A binder for the TylF/MycF/NovP-related O-methyltransferase of Pseudomonadota faced a mixed chemical problem at this site: it had to cover nonpolar side chains on helices and strands while accommodating the hydroxyl groups and charges around them. The starting design was a 66-residue minibinder that presented two helices to this surface. All structures and changes in binding described here were computed, not measured.

Target: AWVAKNVLSRKIPGDFVECACYKGTSARIICDYVDFANTNKNYYLYDLFEHDDSMVHHAMPDHGITLFDRVKKRFESFSNVIVTKGFVPQILDEISPENISFLHIDLNNAPAEVGALDRLFDRLSAGGILILDDYGWRAYREQKLAEDIWLAARGYEVLELPTGQGLVIK

Starting binder: SEELRRRLERLKRETPRLYAEYYRRKREYDDGGQTPELYAAYFEAFVAESDSLARFLDVYIELKRQ

Predicted structure:
């Protein structure tokens, strides 16, 4: 929420991106909070939308209607939210914005995280904000190391927030 | 300053607690039928966590300047 409100108030050019959005509830509450429908930006959301009961933290399947369909319906009142089903990072080659002000990455997979950075980080506007959702989690040390190396090579350090998220300001 | 450092230390304890509450309310909403009442509780926790993190970052940035 802070990031979305911050880039909007500073009028940073570029769209919003979230990889991967799962149920879309995090993106929807942000949209409600900042009145995103009345902005001149688009919000790009990506996921495979293929979750099963073996994923304990995500184990509430929607009977009779796909997760993709439910997420699309969640945003039906927003003409500027674009929900895309596909593999990140590969789907980004087919549909993604040219400029980004808020980039939120939550993929839980080091190659996917780096692949998303390779494709999107250069599109992040000056003053734009990158959030690495699981940056400080011990289960994701390989991911953190890969992200640290990738960003350090480009002159950026990640600030670990008290929430465990990683923050970079372009 | 000593005041800013004390403020930062309080926020380092407060912000994770509010983030945990936000996440708990989000799970309750996601798993509990997504009712307006559950959304209101989730939204309240979302705002509280967002405000706390904003204050943390304001203090952090000010300390880095000094």
């Amino acid at each position: 929420a802070w990031v979305a409100k911050n880039v909007l108030s500073r009028k940073i050019p570029g769209d919003f991106v979230e990889c991967a959005c799962y149920k879309g509830t995090s993106a929807r509450i942000i949209c409600d909070y900042v009145d995103f429908a009345n902005t001149n930006k688009n919000y790009y959301l990506y996921d495979l939308f293929e979750h099963d009961d073996s994923m304990v933290h995500h184990a509430m399947p929607d009977h009779g209607i796909t997760l993709f369909d439910r997420v699309k319906k969640r945003f039906e009142s927003f003409s500027n939210v674009i929900v895309t089903k596909g593999f990140v990072p590969q789907i980004l080659d087919e549909i993604s914005p040219e400029n980004i002000s808020f980039l939120h990455i939550d993929l839980n997979n080091a190659p996917a995280e780096v692949g998303a950075l390779d494709r999107l980080f250069d599109r992040l506007s000056a003053g734009g904000i990158l959030i690495l959702d699981d940056y400080g989690w011990r289960a994701y040390r390989e991911q953190k190391l890969a992200e640290d190396i990738w960003l350090a090579a480009r002159g950026y350090e990640v600030l670990e927030l008290p929430t465990g998220q990683g923050l970079v300001i372009k | 300053s000593e005041e800013l450092r004390r403020r930062l230390e309080r926020l380092k304890r407060e912000t994770p607690r509010l983030y945990a509450e936000y996440y708990r309310r989000k799970r309750e909403y996601d798993d509990g039928g997504q009712t307006p009442e559950l959304y209101a509780a989730y939204f309240e926790a979302f705002v509280a966590e967002s405000d706390s993190l904003a204050r943390f970052l304001d203090v952090y940035i000010e300390l880095k300047r000094q």

## Variant 1: Y42W

The Y42W form of the binder was predicted to grip the target about as tightly as the starting design. Tyrosine had hydrogen-bonded to the backbone of target T25 and packed against I29. Tryptophan lost the bond but lay against both residues, perhaps an even trade. It was not kept.

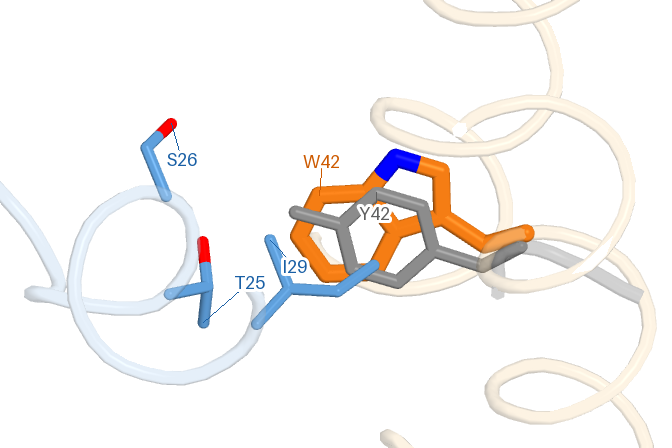
Y42W beside target T25, S26 and I29, with the old side chain gray, the new one orange and target residues blue. Dashes in these pictures mark polar contacts in a single prediction; the discussion ignores those that don't recur across predictions.

## Variant 2: D30W and F43L

For the D30W/F43L variant, predicted affinity declined sharply. Tryptophan reached target R74 but gave up aspartate's hydrogen bond to T25 and contact with K23. Leucine retained only I29 of the target patch that phenylalanine had covered, losing D32 and Y33. Binder D31 and Q34 also lost polar links, and either mutation could have been responsible.

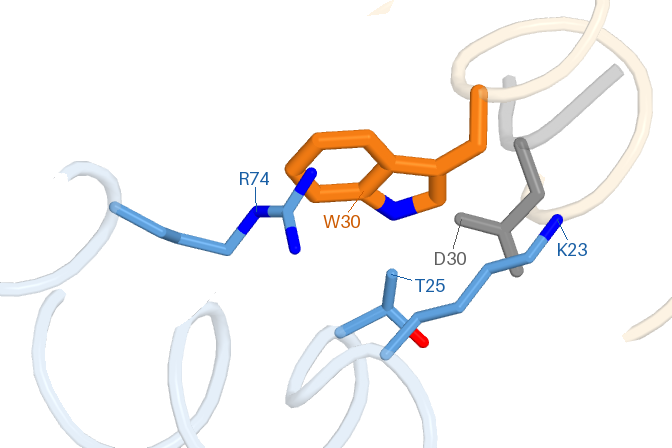
D30W with target K23, T25 and R74.

## Variant 3: S50L and A54I

Modeling suggested that, upon S50L and A54I, the binder lost much of its affinity. On the second helix, leucine pressed against target A1, W2 and Y33, which serine had only grazed, while isoleucine met W2 as alanine had. Binder L57 lost target L167, so the added bulk may have propped the helix away.

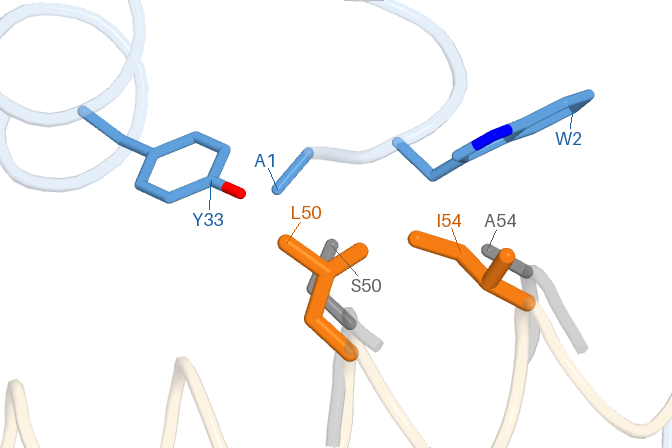
S50L and A54I with target A1, W2 and Y33.

## Variant 4: D30E

Predicted binding by the D30E variant surpassed that of the starting design, making it the running best. Glutamate, like aspartate, lay against target K23 and T25 and hydrogen-bonded to T25. The contacts did not explain the gain, though a longer side chain may have placed the carboxylate more comfortably near the lysine.

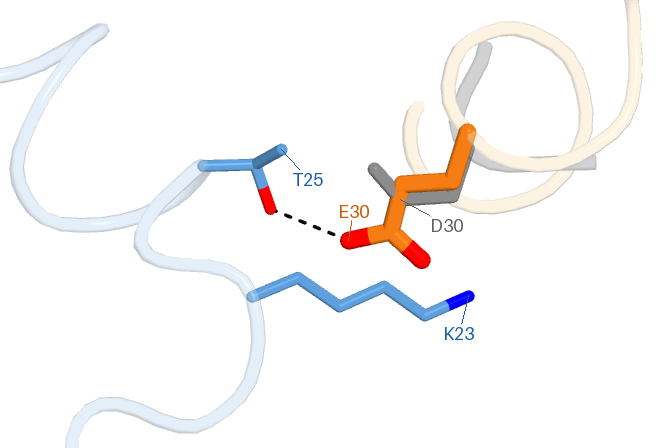
D30E with target K23 and T25.

## Variant 5: R27H

R27H left predicted binding essentially as it was. Neither residue at this first-helix position made a lasting contact with the target, and arginine stayed.

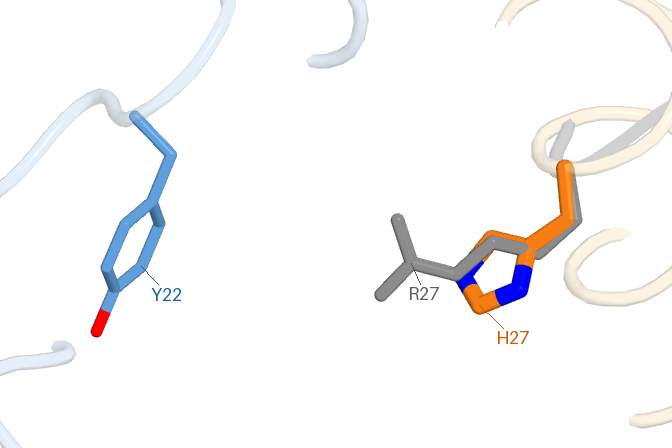
R27H with target Y22.

## Variant 6: Y42W and F46L

The Y42W/F46L variant was computed to form a tighter complex, and it became the running best. Tryptophan again traded a hydrogen bond for packing. Leucine kept phenylalanine's contacts with target A1, I29 and Y33, dropping I30, and binder S50 gained a hydrogen bond to the backbone of target W2.

Since Y42W alone had been neutral, the smaller residue at 46 plausibly let the helix settle, although the two mutations may have cooperated.

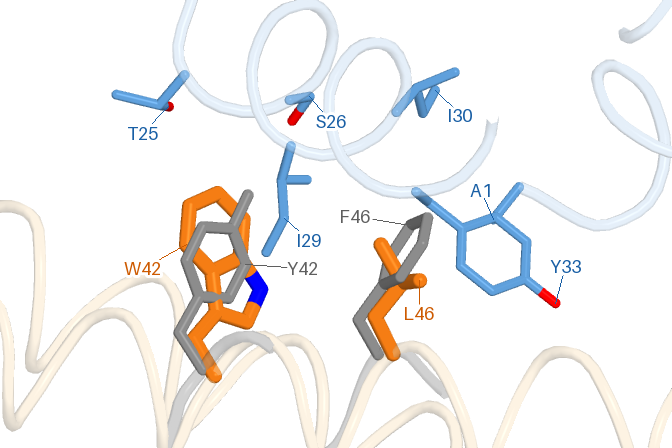
Y42W and F46L with target A1, T25, S26, I29, I30 and Y33.

## Variant 7: Y19L and S50A

The Y19L/S50A form was predicted to grip the target less tightly. Leucine retained target T163 but lost tyrosine's contact with Q165. Alanine still touched target Y33 but lacked the hydroxyl that had bonded to it and to the W2 backbone. Either loss could have mattered.

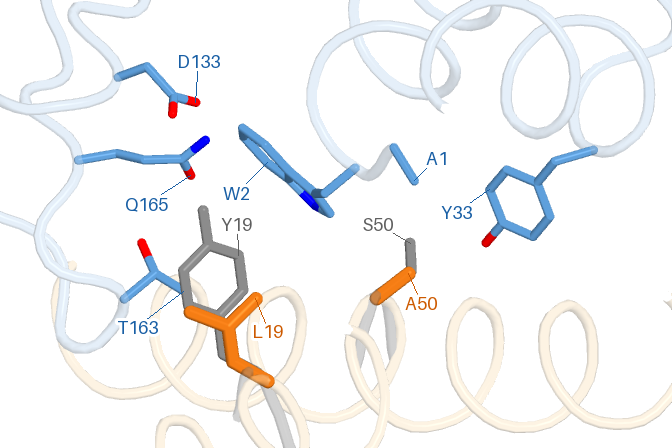
Y19L and S50A with target A1, W2, Y33, T163 and Q165.

## Variant 8: K26Q

For the K26Q variant, predicted affinity held steady. Lysine had hydrogen-bonded to target S26, and glutamine bonded to both T25 and S26, suggesting that a neutral polar group could serve as well. Lysine was retained.

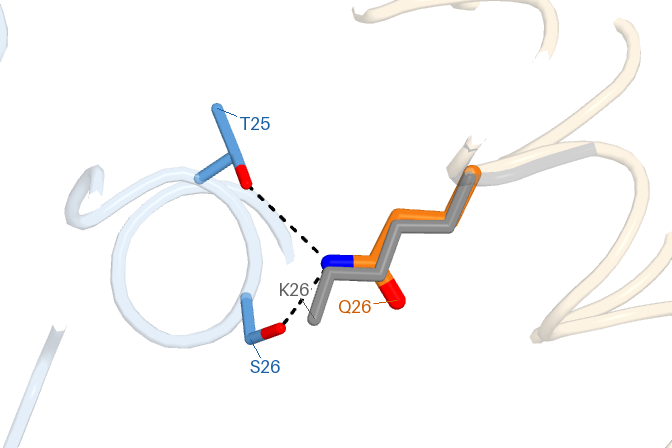
K26Q with target T25 and S26.

## Variant 9: Q34E and I61N

Modeling suggested that the binder gained affinity upon Q34E and I61N, and both were carried forward. In the binder's loop, glutamate turned a hydrogen bond with target R74 into a salt bridge. Position 61 made no stable contact before or after. Charge pairing was the likelier explanation, but neither mutation was tested alone.

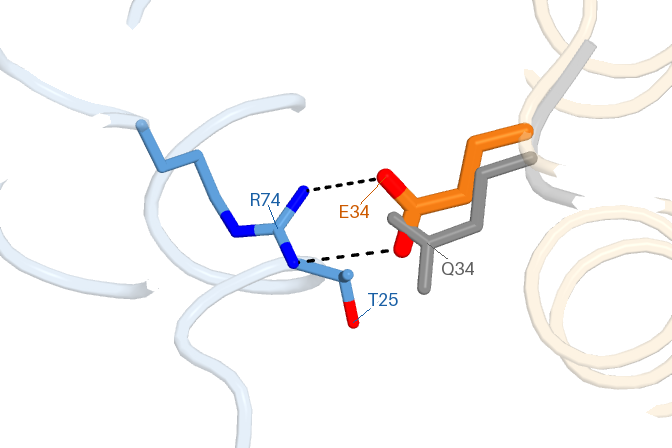
Q34E with target T25 and R74.

## Variant 10: K12R and Y39L

Predicted binding by the K12R/Y39L variant trailed that of the running best. Arginine, like lysine, only brushed target P162. Leucine preserved packing against target I29 but could not replace tyrosine's hydrogen bond to D32, the more probable source of the decline.

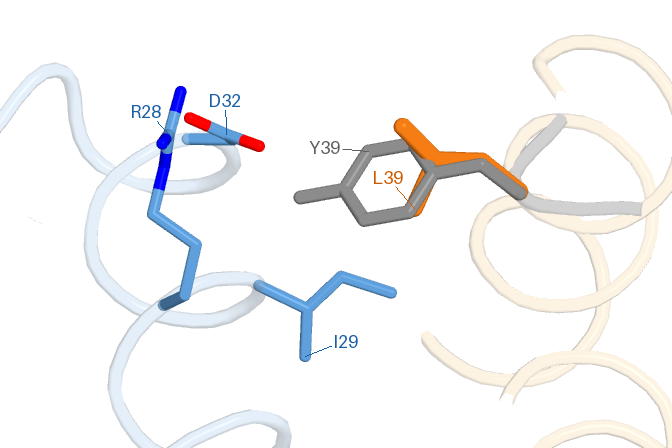
Y39L with target R28, I29 and D32.

## Variant 11: D58A

D58A made little difference to modeled binding and was set aside. Neither side chain engaged the target consistently, so removing the charge broke no interface contact.

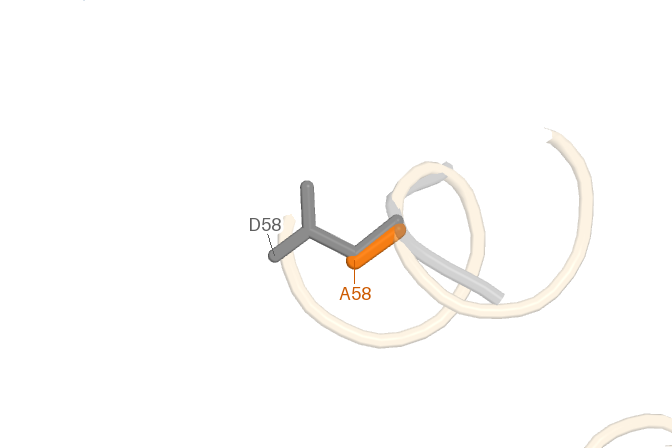
D58A, with no target residue near enough to draw.

## Variant 12: P16R

The P16R complex was predicted to be about as tight as the running best. Proline had rested against target P162, whereas arginine hydrogen-bonded to its backbone. Gains and losses elsewhere may have balanced, and proline remained.

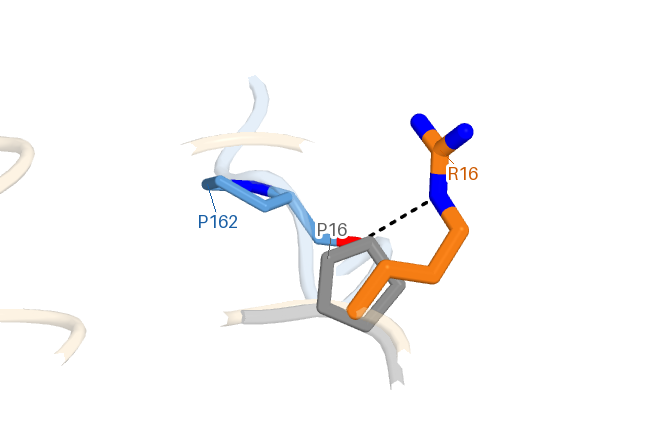
P16R with target P162.

## Variant 13: Y60F

The Y60F form was expected to hold the target about as tightly. Both rings packed against target L159, implying that the hydroxyl added little on this nonpolar strand residue. The mutation was not adopted.

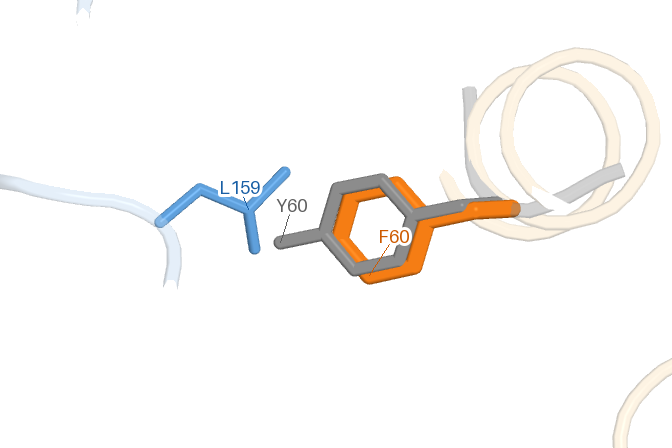
Y60F with target L159.

## Variant 14: W42V and S50L

For the W42V/S50L variant, computed affinity fell steeply. Valine scarcely reached target I29, where tryptophan had covered T25, S26 and I29. Leucine exchanged serine's hydrogen bonds for packing against target A1, W2 and Y33. This was another large loss involving S50L, although the missing ring could also have explained it.

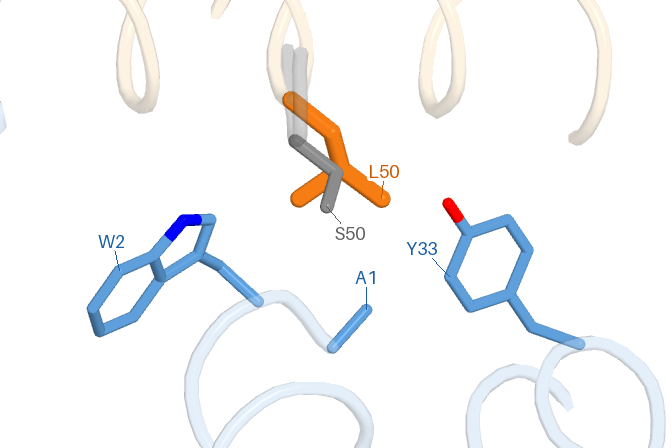
S50L with target A1, W2 and Y33.

## Variant 15: L46W

Modeling suggested that the binder lost affinity upon L46W. Tryptophan kept leucine's partners and added target I30, as phenylalanine once had, but binder Y19 lost target Q165 and binder W42 lost S26. A large ring here apparently disturbed the wider fit.

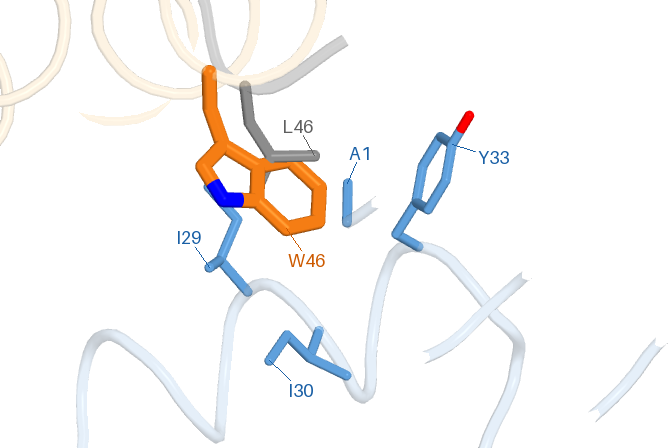
L46W with target A1, I29, I30 and Y33.

## Variant 16: Y60P

Predicted binding by the Y60P variant fell far behind that of the running best. Tyrosine's packing against target L159 disappeared. Proline also lacks the backbone hydrogen used in helical bonding, so it may have distorted the second helix.

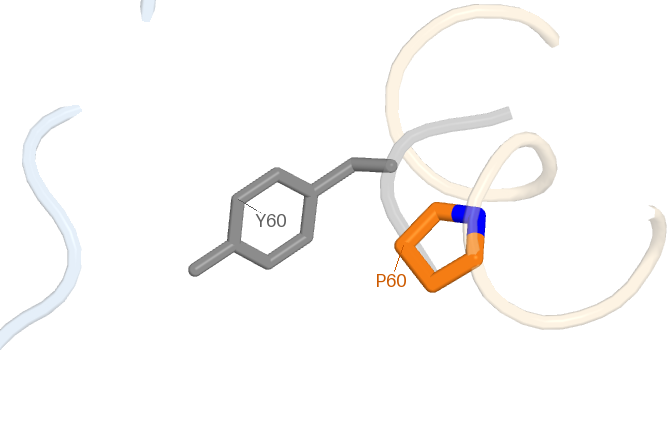
Y60P, with the old binder laid onto the new pose and no target residue near enough to draw.

## Variant 17: K26Y and L46M

Together, K26Y and L46M weakened predicted binding. Tyrosine lost lysine's hydrogen bond to target S26 and merely skimmed T25. Methionine reached the same target residues as leucine, but binder S50 no longer bonded to target Y33. The mutations' contributions could not be separated.

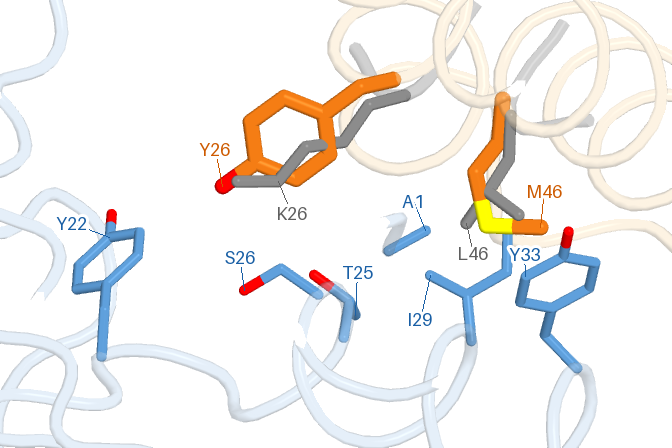
K26Y and L46M with target A1, T25, S26, I29 and Y33.

## Variant 18: K26Q and W42Y

The K26Q/W42Y complex was computed to be roughly as tight as the running best, which stayed unchanged. Glutamine this time only grazed target T25 and S26, so lysine's hydrogen bond seemed dispensable. Tyrosine lost tryptophan's contact with S26 but regained the bond to the T25 backbone, again suggesting that either ring suited position 42.

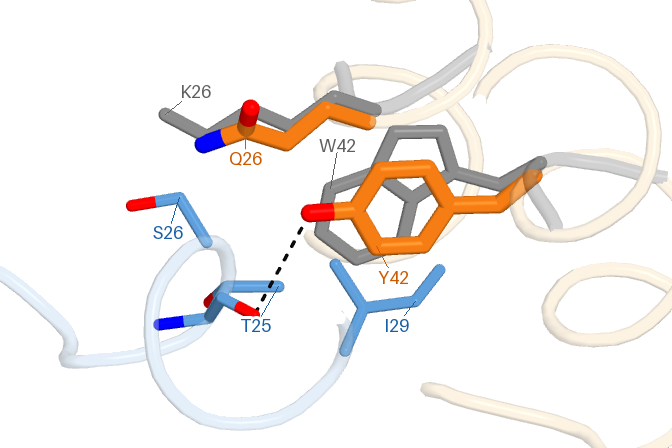
K26Q and W42Y with target T25, S26 and I29.

## Variant 19: E30L and Y60T

The E30L/Y60T form was predicted to grip the target less tightly. Leucine still touched target T25 but forfeited glutamate's hydrogen bond to it and the salt bridge with K23 seen in the running best. Threonine fell short of target L159, which tyrosine had covered. Both losses may have contributed.

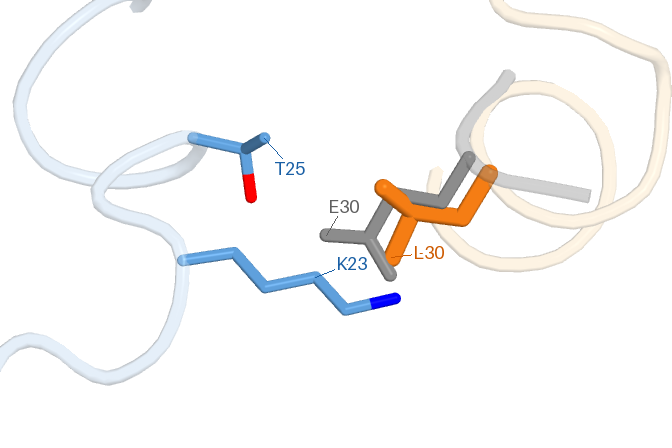
E30L with target K23 and T25.

## What the target asked of a binder

The best design overall was variant 9, which carried D30E, Q34E, Y42W, F46L and I61N. Its interface was modeled with confidence, and its predicted binding far exceeded that of the start.

Final binder: SEELRRRLERLKRETPRLYAEYYRRKREYEDGGETPELYAAWFEALVAESDSLARFLDVYNELKRQ

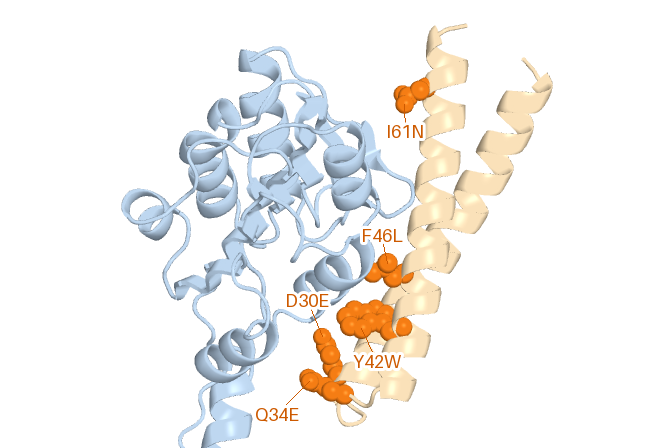
The final complex, with the target pale blue, the binder pale orange and side chains that differ from the start shown as orange spheres.

The predictions favored a carefully sized nonpolar face against target I29 and Y33: tyrosine or tryptophan at binder position 42, phenylalanine at 43 and leucine at 46. Either tyrosine or phenylalanine at 60 covered target L159, while binder L53, F56 and L57, never varied, met the neighboring nonpolar surface.

Around this core, the models favored glutamates at binder positions 30 and 34, facing target K23 and R74. They also favored hydroxyl groups on binder Y19, Y39 and S50, directed toward target Q165, D32 and the W2/Y33 pair, respectively. Apart from D30E, these polar preferences rested on paired mutations and were less certain, as was the preference at 43.

The clearest things to avoid, by prediction, were tryptophan at 46 and proline at 60. Leucine at 50, nonpolar residues at 30 and small residues at 42 or 60 also appeared only in variants expected to bind more weakly. Added contact helped little, it seemed, when it came at the expense of fit or of a polar partner.